# Editing a nanobody against an ArsR/SmtB metalloregulator

A leucine on one of the target's helices stood out in this site, with the starting nanobody reaching both its side chain and its backbone. The target was an ArsR/SmtB family metalloregulator, a transcription factor from Alphaproteobacteria. All structures and outcomes here came from computation, and none was measured by experiment.

Target sequence: METEEAADVLAKLGHPVRLRIVQYLVQAGEKGLSVGEIQGLLDIPASTLSHHISNLIAGDLIRQERESRTLRCFVNYKKVEGLVQLLTDKCCMGVDLSHTEAVTEDS

Starting nanobody: QVQLVESGGGLVQPGGSLRLSCAASRSLDDALLAGWYRQAPGKERESVASHVLGVLTHYADSVKGRFTISRDNAKNTVYLQMNSLKPEDTAVYYCTTLYFDSRGGSWGQGTQVTVSS

Numbering ran sequentially along each chain, without an antibody scheme. That leucine was target L87, which touched binder L32 and L33 and made a backbone hydrogen bond with binder Y37. Each step edited the nanobody and was compared with the working design, the best one up to that point.

## Step 1: L33F/H58R

Binder L33, in CDR1, rested against target L87, while H58, in CDR2, lay against target V84 and T88. With L33F/H58R logged, predicted affinity worsened sharply.

The variant could not be placed reliably on the target. A rigid ring and a long, charged side chain may have fitted this largely nonpolar helix face poorly, but their effects could not be separated.

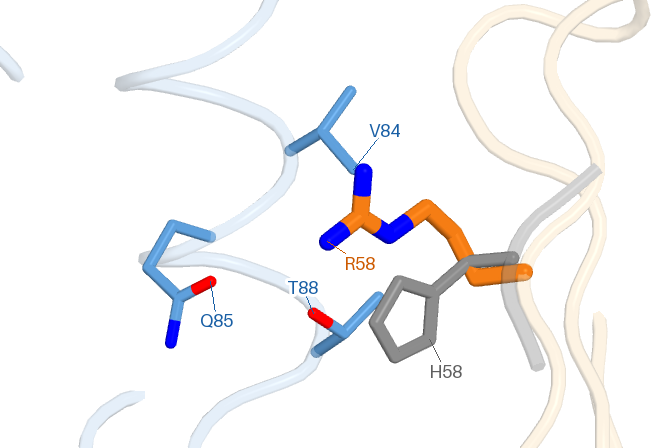
H58R near target V84, Q85 and T88, with the old side chain gray, the new one orange and target residues blue. Only one of the repeated predictions is pictured each time, with dashes for its possible hydrogen bonds; some don't hold up in repeat predictions, and the text doesn't count them.

## Step 2: L53F/S106Y

The backbone of binder L53, in CDR2, hydrogen-bonded to target Q23, and S106, in CDR3, had no lasting contact. The L53F/S106Y variant probably bound much less strongly.

Its position on the target was uncertain. Phenylalanine retained the backbone groups needed for the bond, so any harm at 53 presumably came from side-chain shape. The tyrosine could also have contributed.

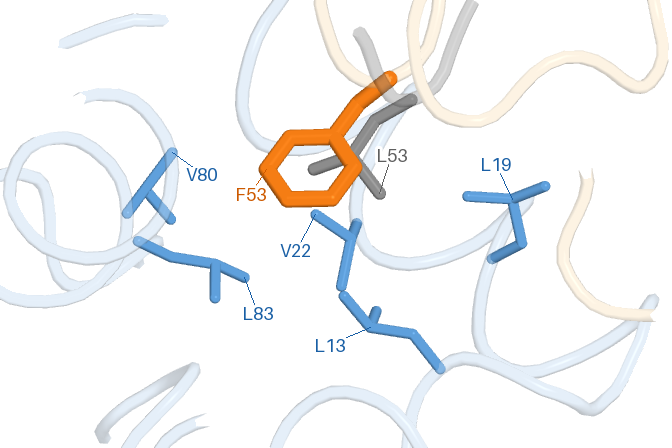
L53F among target L13, L19, V22, V80 and L83.

## Step 3: L32S/L33F

In CDR1, binder L32 touched target L10 and L87, and L33 also touched L87. L32S/L33F was evaluated for binding, and the computed call was strongly unfavorable.

No dependable complex emerged. Small, polar serine probably left nonpolar surface uncovered, though the ring at 33 may have mattered as much.

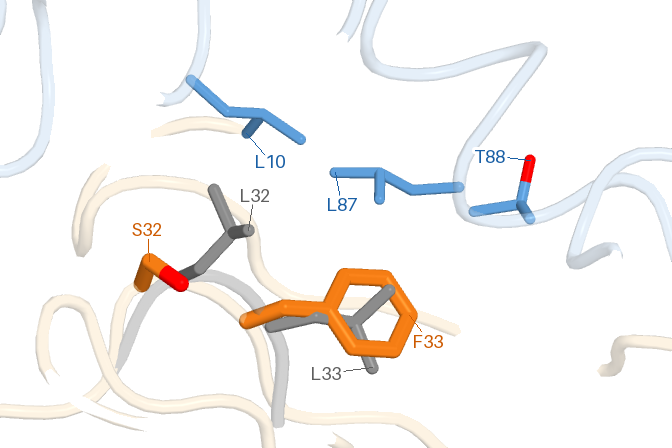
L32S/L33F, laid onto the earlier design's pose, near target L10, L87 and T88.

## Step 4: L33I/L53V

Binder L33 met target L87, and L53 held the backbone bond to target Q23. The takeaway for L33I/L53V was that predicted binding deteriorated greatly.

The binding arrangement was unresolved. Both new residues were hydrophobic but branched closer to the backbone than leucine, suggesting that shape mattered at one or both positions.

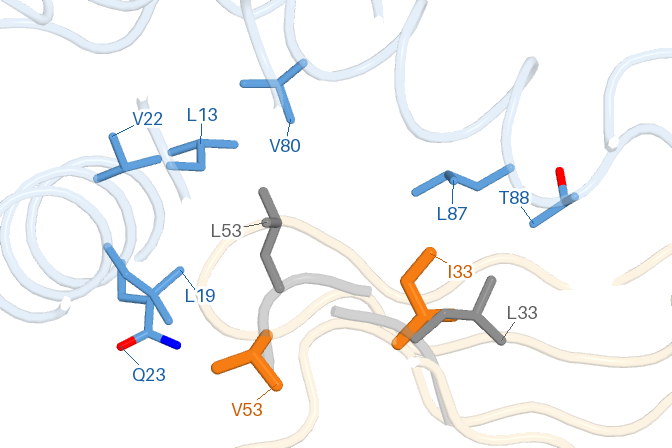
L33I/L53V, laid onto the earlier design's pose, near target L19, V22, Q23 and L87.

## Step 5: L33F/V55L

Binder V55, in CDR2, nestled against target Q23, V26 and Q27, while L33 contacted target L87. Evaluated with L33F/V55L, the binder was predicted to bind far more weakly than the working design.

It found no trustworthy placement. The longer leucine may have crowded the helix, but L33F had also been present in earlier losses, so V55L was not necessarily responsible.

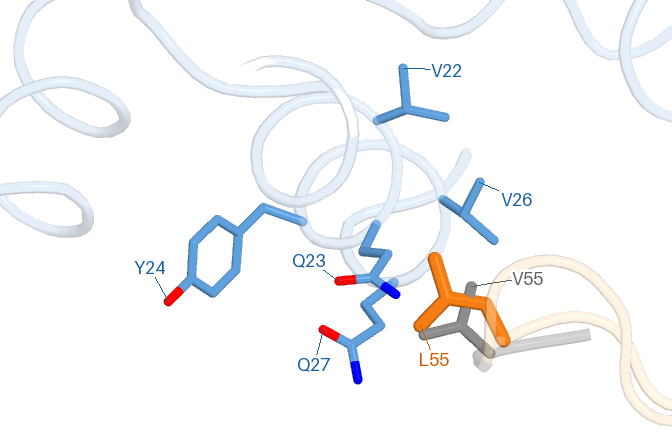
V55L, laid onto the earlier design's pose, beside target Q23, V26 and Q27.

## Step 6: G105K/S106T

Neither G105 nor S106, both in the binder's CDR3, touched the target consistently. Under G105K/S106T, predicted binding was better, and both edits entered the working design.

The nanobody shifted on the target, and K105 hydrogen-bonded to the backbone of target L87, while T106 still had no lasting contact. The new bond may have helped, as may a stiffer loop after the loss of glycine. Neither edit was tested alone.

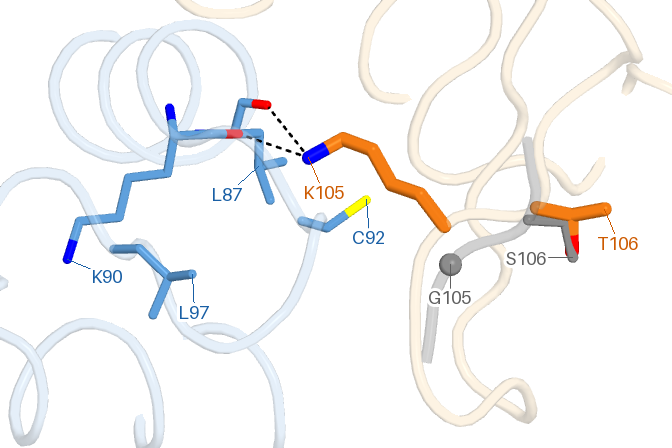
G105K/S106T near target L87, K90, C92 and L97.

## Step 7: F100Y/K105F

In CDR3, binder F100 lay against target L13, G14 and L19, and K105 bonded to the target's L87 backbone. With F100Y/K105F logged, predicted affinity improved greatly, and this variant became the working design.

Y100 kept G14 and L19, left L13, and reached target H15 and P16. F105 gave up the hydrogen bond and only grazed target L87 and C92. Elsewhere, binder D29 gained a backbone hydrogen bond to target Q23, and binder L32 traded target L10 for L19.

Tyrosine plausibly suited this turn between helices, where its ring could cover glycine and proline while its hydroxyl tolerated polar surroundings. The gain nevertheless belonged to the pair.

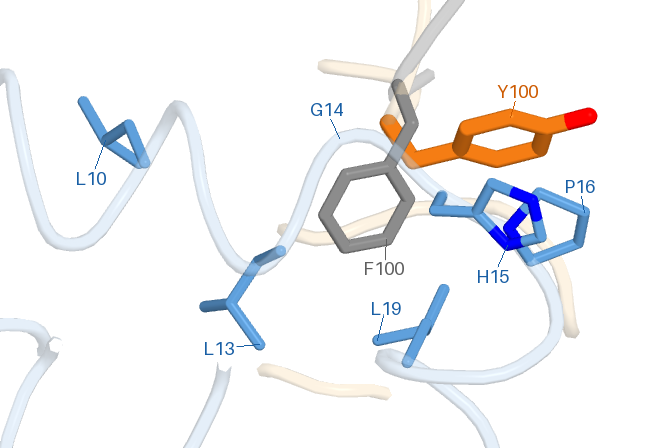
F100Y beside target L13, G14, H15, P16 and L19.

## Step 8: H58R/Y100F

Binder H58 touched target V84 and T88, and Y100 covered target G14, H15, P16 and L19. The H58R/Y100F variant probably bound much less strongly.

No reliable pose was obtained. Earlier designs had docked with F100, and H58R had featured in step 1, which cast suspicion on the arginine. The value of the tyrosine hydroxyl remained unsettled.

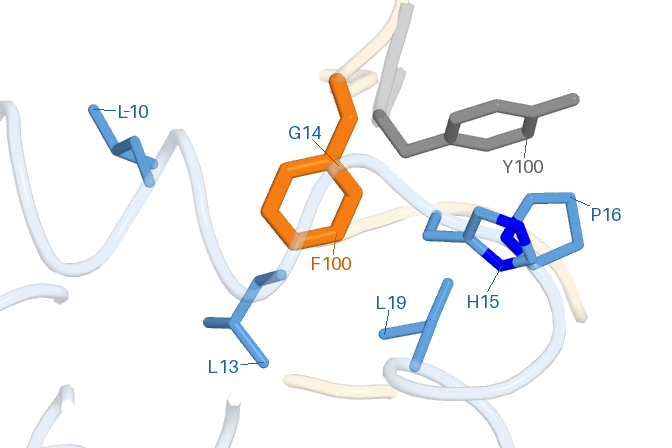
Y100F beside target G14, H15, P16 and L19.

## Step 9: L33F/Y100N

Binder L33 sat against target L87, and Y100 against the target's G14 to P16 turn and L19. L33F/Y100N was evaluated, and the computed call on binding was strongly unfavorable.

The complex was poorly defined. Asparagine offered polarity without a broad ring, probably covering less of the turn, but L33F confounded that reading.

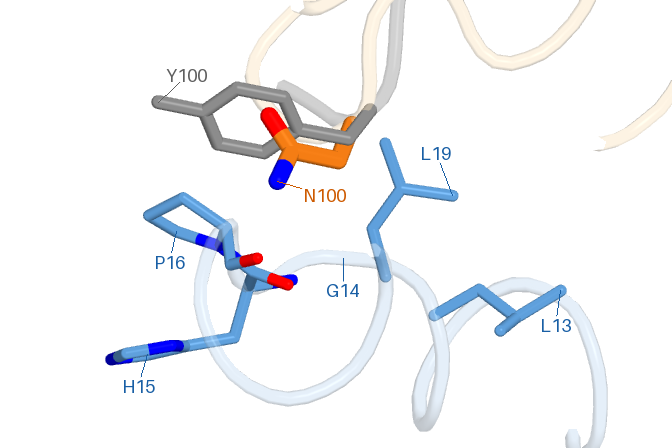
Y100N, laid onto the earlier design's pose, near target G14, H15, P16 and L19.

## Step 10: L53I/Y100R

Binder L53 now touched target L83 as well as bonding to Q23, and Y100 covered the turn. The takeaway for L53I/Y100R was a steep deterioration in predicted binding.

The variant had no convincing placement. Isoleucine may have fitted less well against L83, and arginine brought positive charge toward a stretch that already carried target R20.

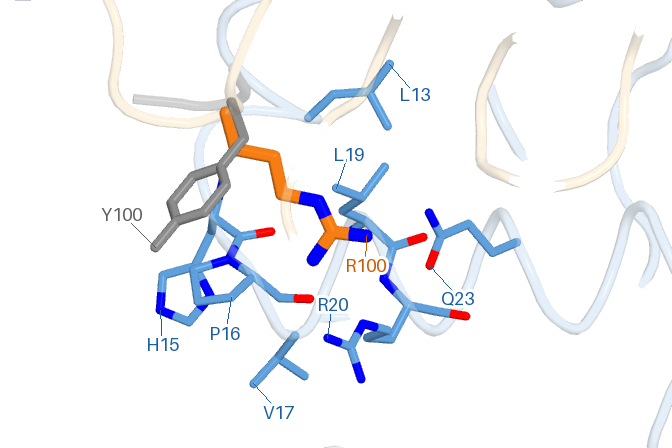
Y100R near target H15, P16, L19 and R20.

## Step 11: Y100W/R103N

Binder Y100 spanned target G14, H15, P16 and L19, while R103, in CDR3, brushed target D96, L97 and S98. Evaluated with Y100W/R103N, the binder was expected to bind far more weakly than the working design.

W100 retained G14 and P16 but lost H15 and L19, and N103 only skimmed D96. Binder E44 regained a salt bridge to target K90 that the starting design had made, without rescuing the result. The larger ring may have seated poorly, and losing a positive charge near D96 could also have hurt.

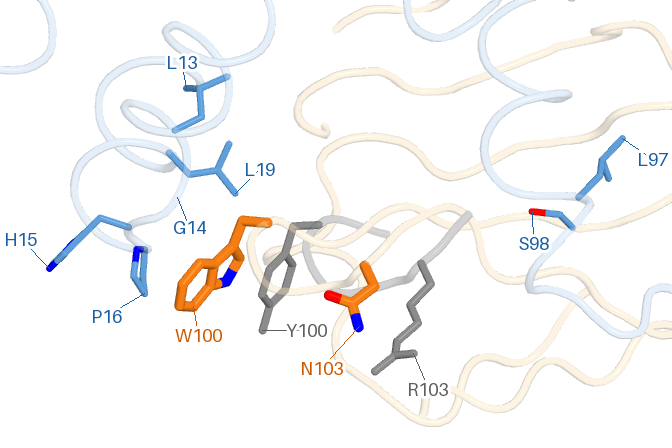
Y100W/R103N with target G14, H15, P16, L19, L97 and S98.

## Step 12: L98F/F105V

In CDR3, binder L98 lightly touched target L87, and F105 grazed target L87 and C92. Under L98F/F105V, predicted binding was essentially unaffected, and the working design was kept.

F98 settled against target L10 and L87, while V105 made no lasting contact. A gain at 98 may have offset a loss at 105, or neither position mattered much.

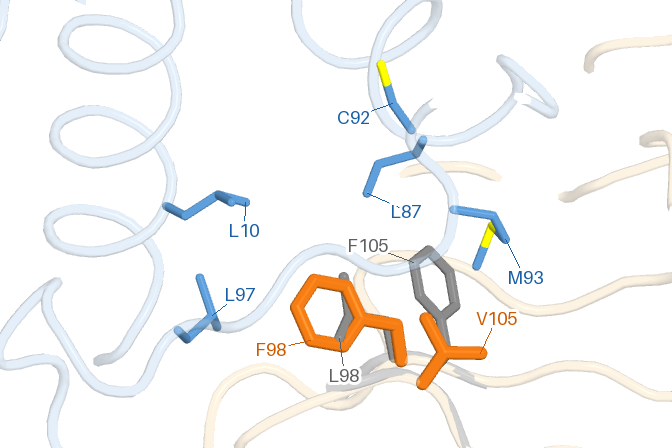
L98F/F105V near target L10, L87 and C92.

## Step 13: L32Y/Y100R

Binder L32 rested against target L13 and L19, and Y100 shared L19 while covering the turn. With L32Y/Y100R logged, predicted affinity worsened sharply.

The docking was unreliable. Tyrosine may have been too bulky or polar for the target leucines, although Y100R, shared with step 10, might have been enough to explain the loss.

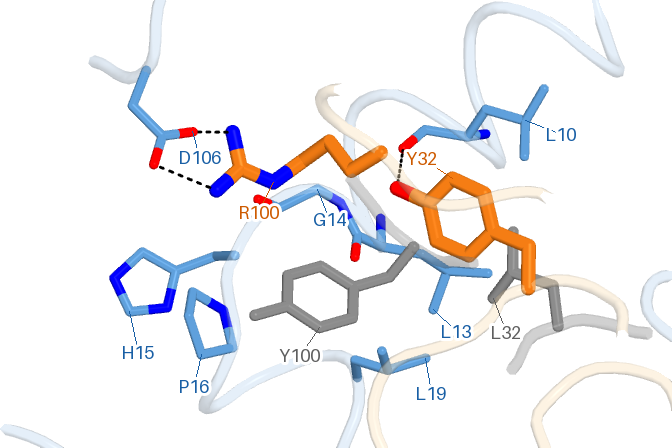
L32Y/Y100R near target L13, G14, H15, P16 and L19.

## Step 14: L53M/G54R

Binder L53 engaged target Q23 and L83, and its CDR2 neighbor G54 just reached Q23. The L53M/G54R variant probably bound much less strongly.

Its pose remained in doubt. Replacing glycine may have strained the loop beside the backbone bond, and flexible methionine may have fitted less snugly than leucine.

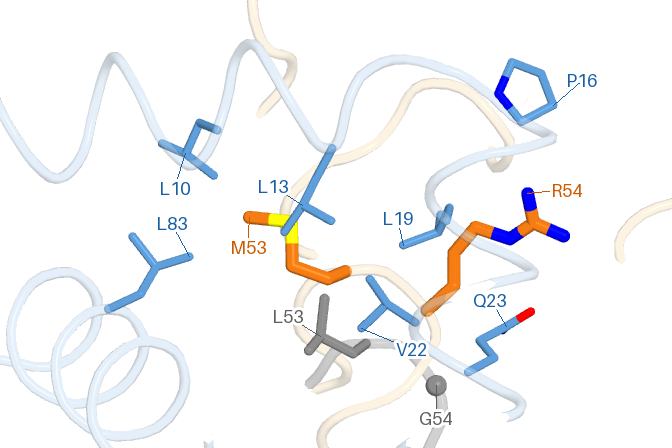
L53M/G54R near target L19, V22, Q23 and L83.

## Step 15: D30R/G54H

Binder D30, in CDR1, formed a salt bridge with target R20, and G54 brushed target Q23. D30R/G54H was evaluated for binding, and the computed call was strongly unfavorable.

No credible complex resulted. Reversing the charge probably turned attraction to R20 into repulsion, while histidine, like arginine before it, may have lacked room at 54.

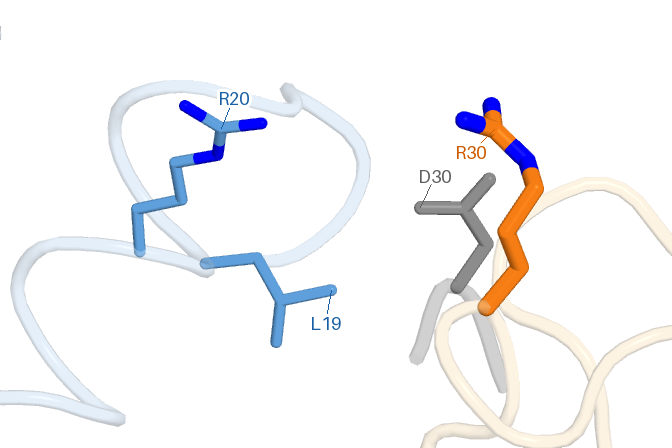
D30R beside target L19 and R20.

## Step 16: S50R/Y100V

Binder S50, in CDR2, made slight contact with target T88, and Y100 covered the turn and target L19. The takeaway for S50R/Y100V was that predicted binding deteriorated greatly.

The variant could not be positioned with confidence. Arginine may have crowded T88, and valine was probably too short to span the turn.

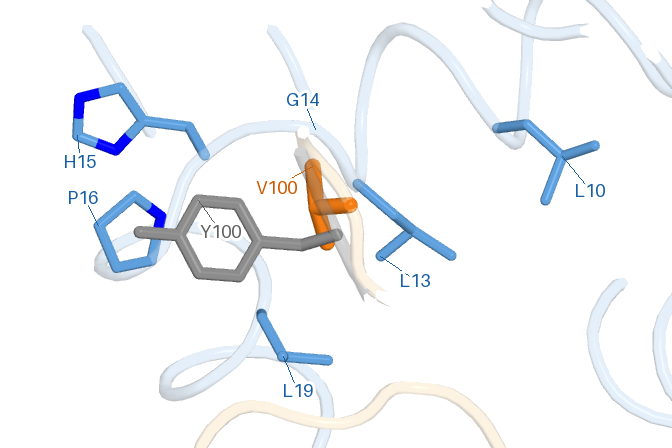
Y100V, laid onto the earlier design's pose, near target G14, H15, P16 and L19.

## The resulting design

The best design came from step 7 and carried F100Y/G105F/S106T relative to the start. It was predicted to bind far better, with a confidently modelled interface.

Final nanobody: QVQLVESGGGLVQPGGSLRLSCAASRSLDDALLAGWYRQAPGKERESVASHVLGVLTHYADSVKGRFTISRDNAKNTVYLQMNSLKPEDTAVYYCTTLYYDSRGFTWGQGTQVTVSS

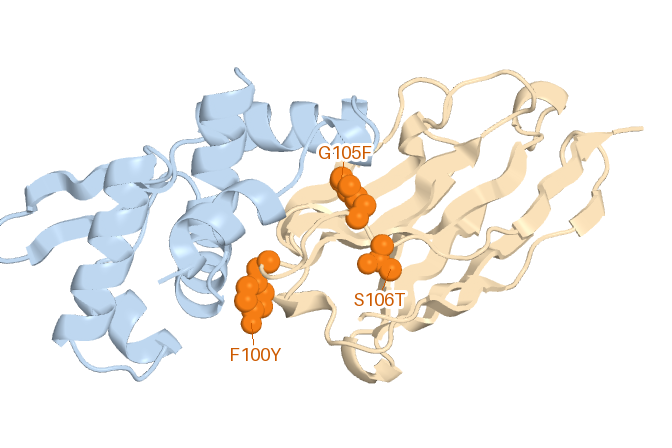
The whole final complex, with the target pale blue, the binder pale orange and side chains that differ from the start as orange spheres.

## What the predictions favored

The predictions favored a closely fitted, mostly nonpolar surface. Binder leucines at 32, 33 and 53 covered target L13 and L19, L87, and L83, respectively. Binder V52, V55 and L56 met target V84, V26 and Q27, while H58 and framework S47 met target T88. At the target's G14 to P16 turn, the preferred binder residue was a single aromatic ring at 100, tyrosine in the best design.

Polar contacts completed the fit: acidic binder D30 paired with target R20, the backbones of binder D29 and L53 bonded to target Q23, and binder Y37 bonded to the backbone of target L87. Binder positions 98, 105 and 106 appeared to offer some freedom.

The predictions argued against reshaping the leucines at 32, 33 and 53, replacing G54, placing arginine at 30, 50 or 58, and using tryptophan or a nonaromatic residue at 100. Because every edit came with a partner, these were cautions drawn from pairs rather than verdicts on single residues.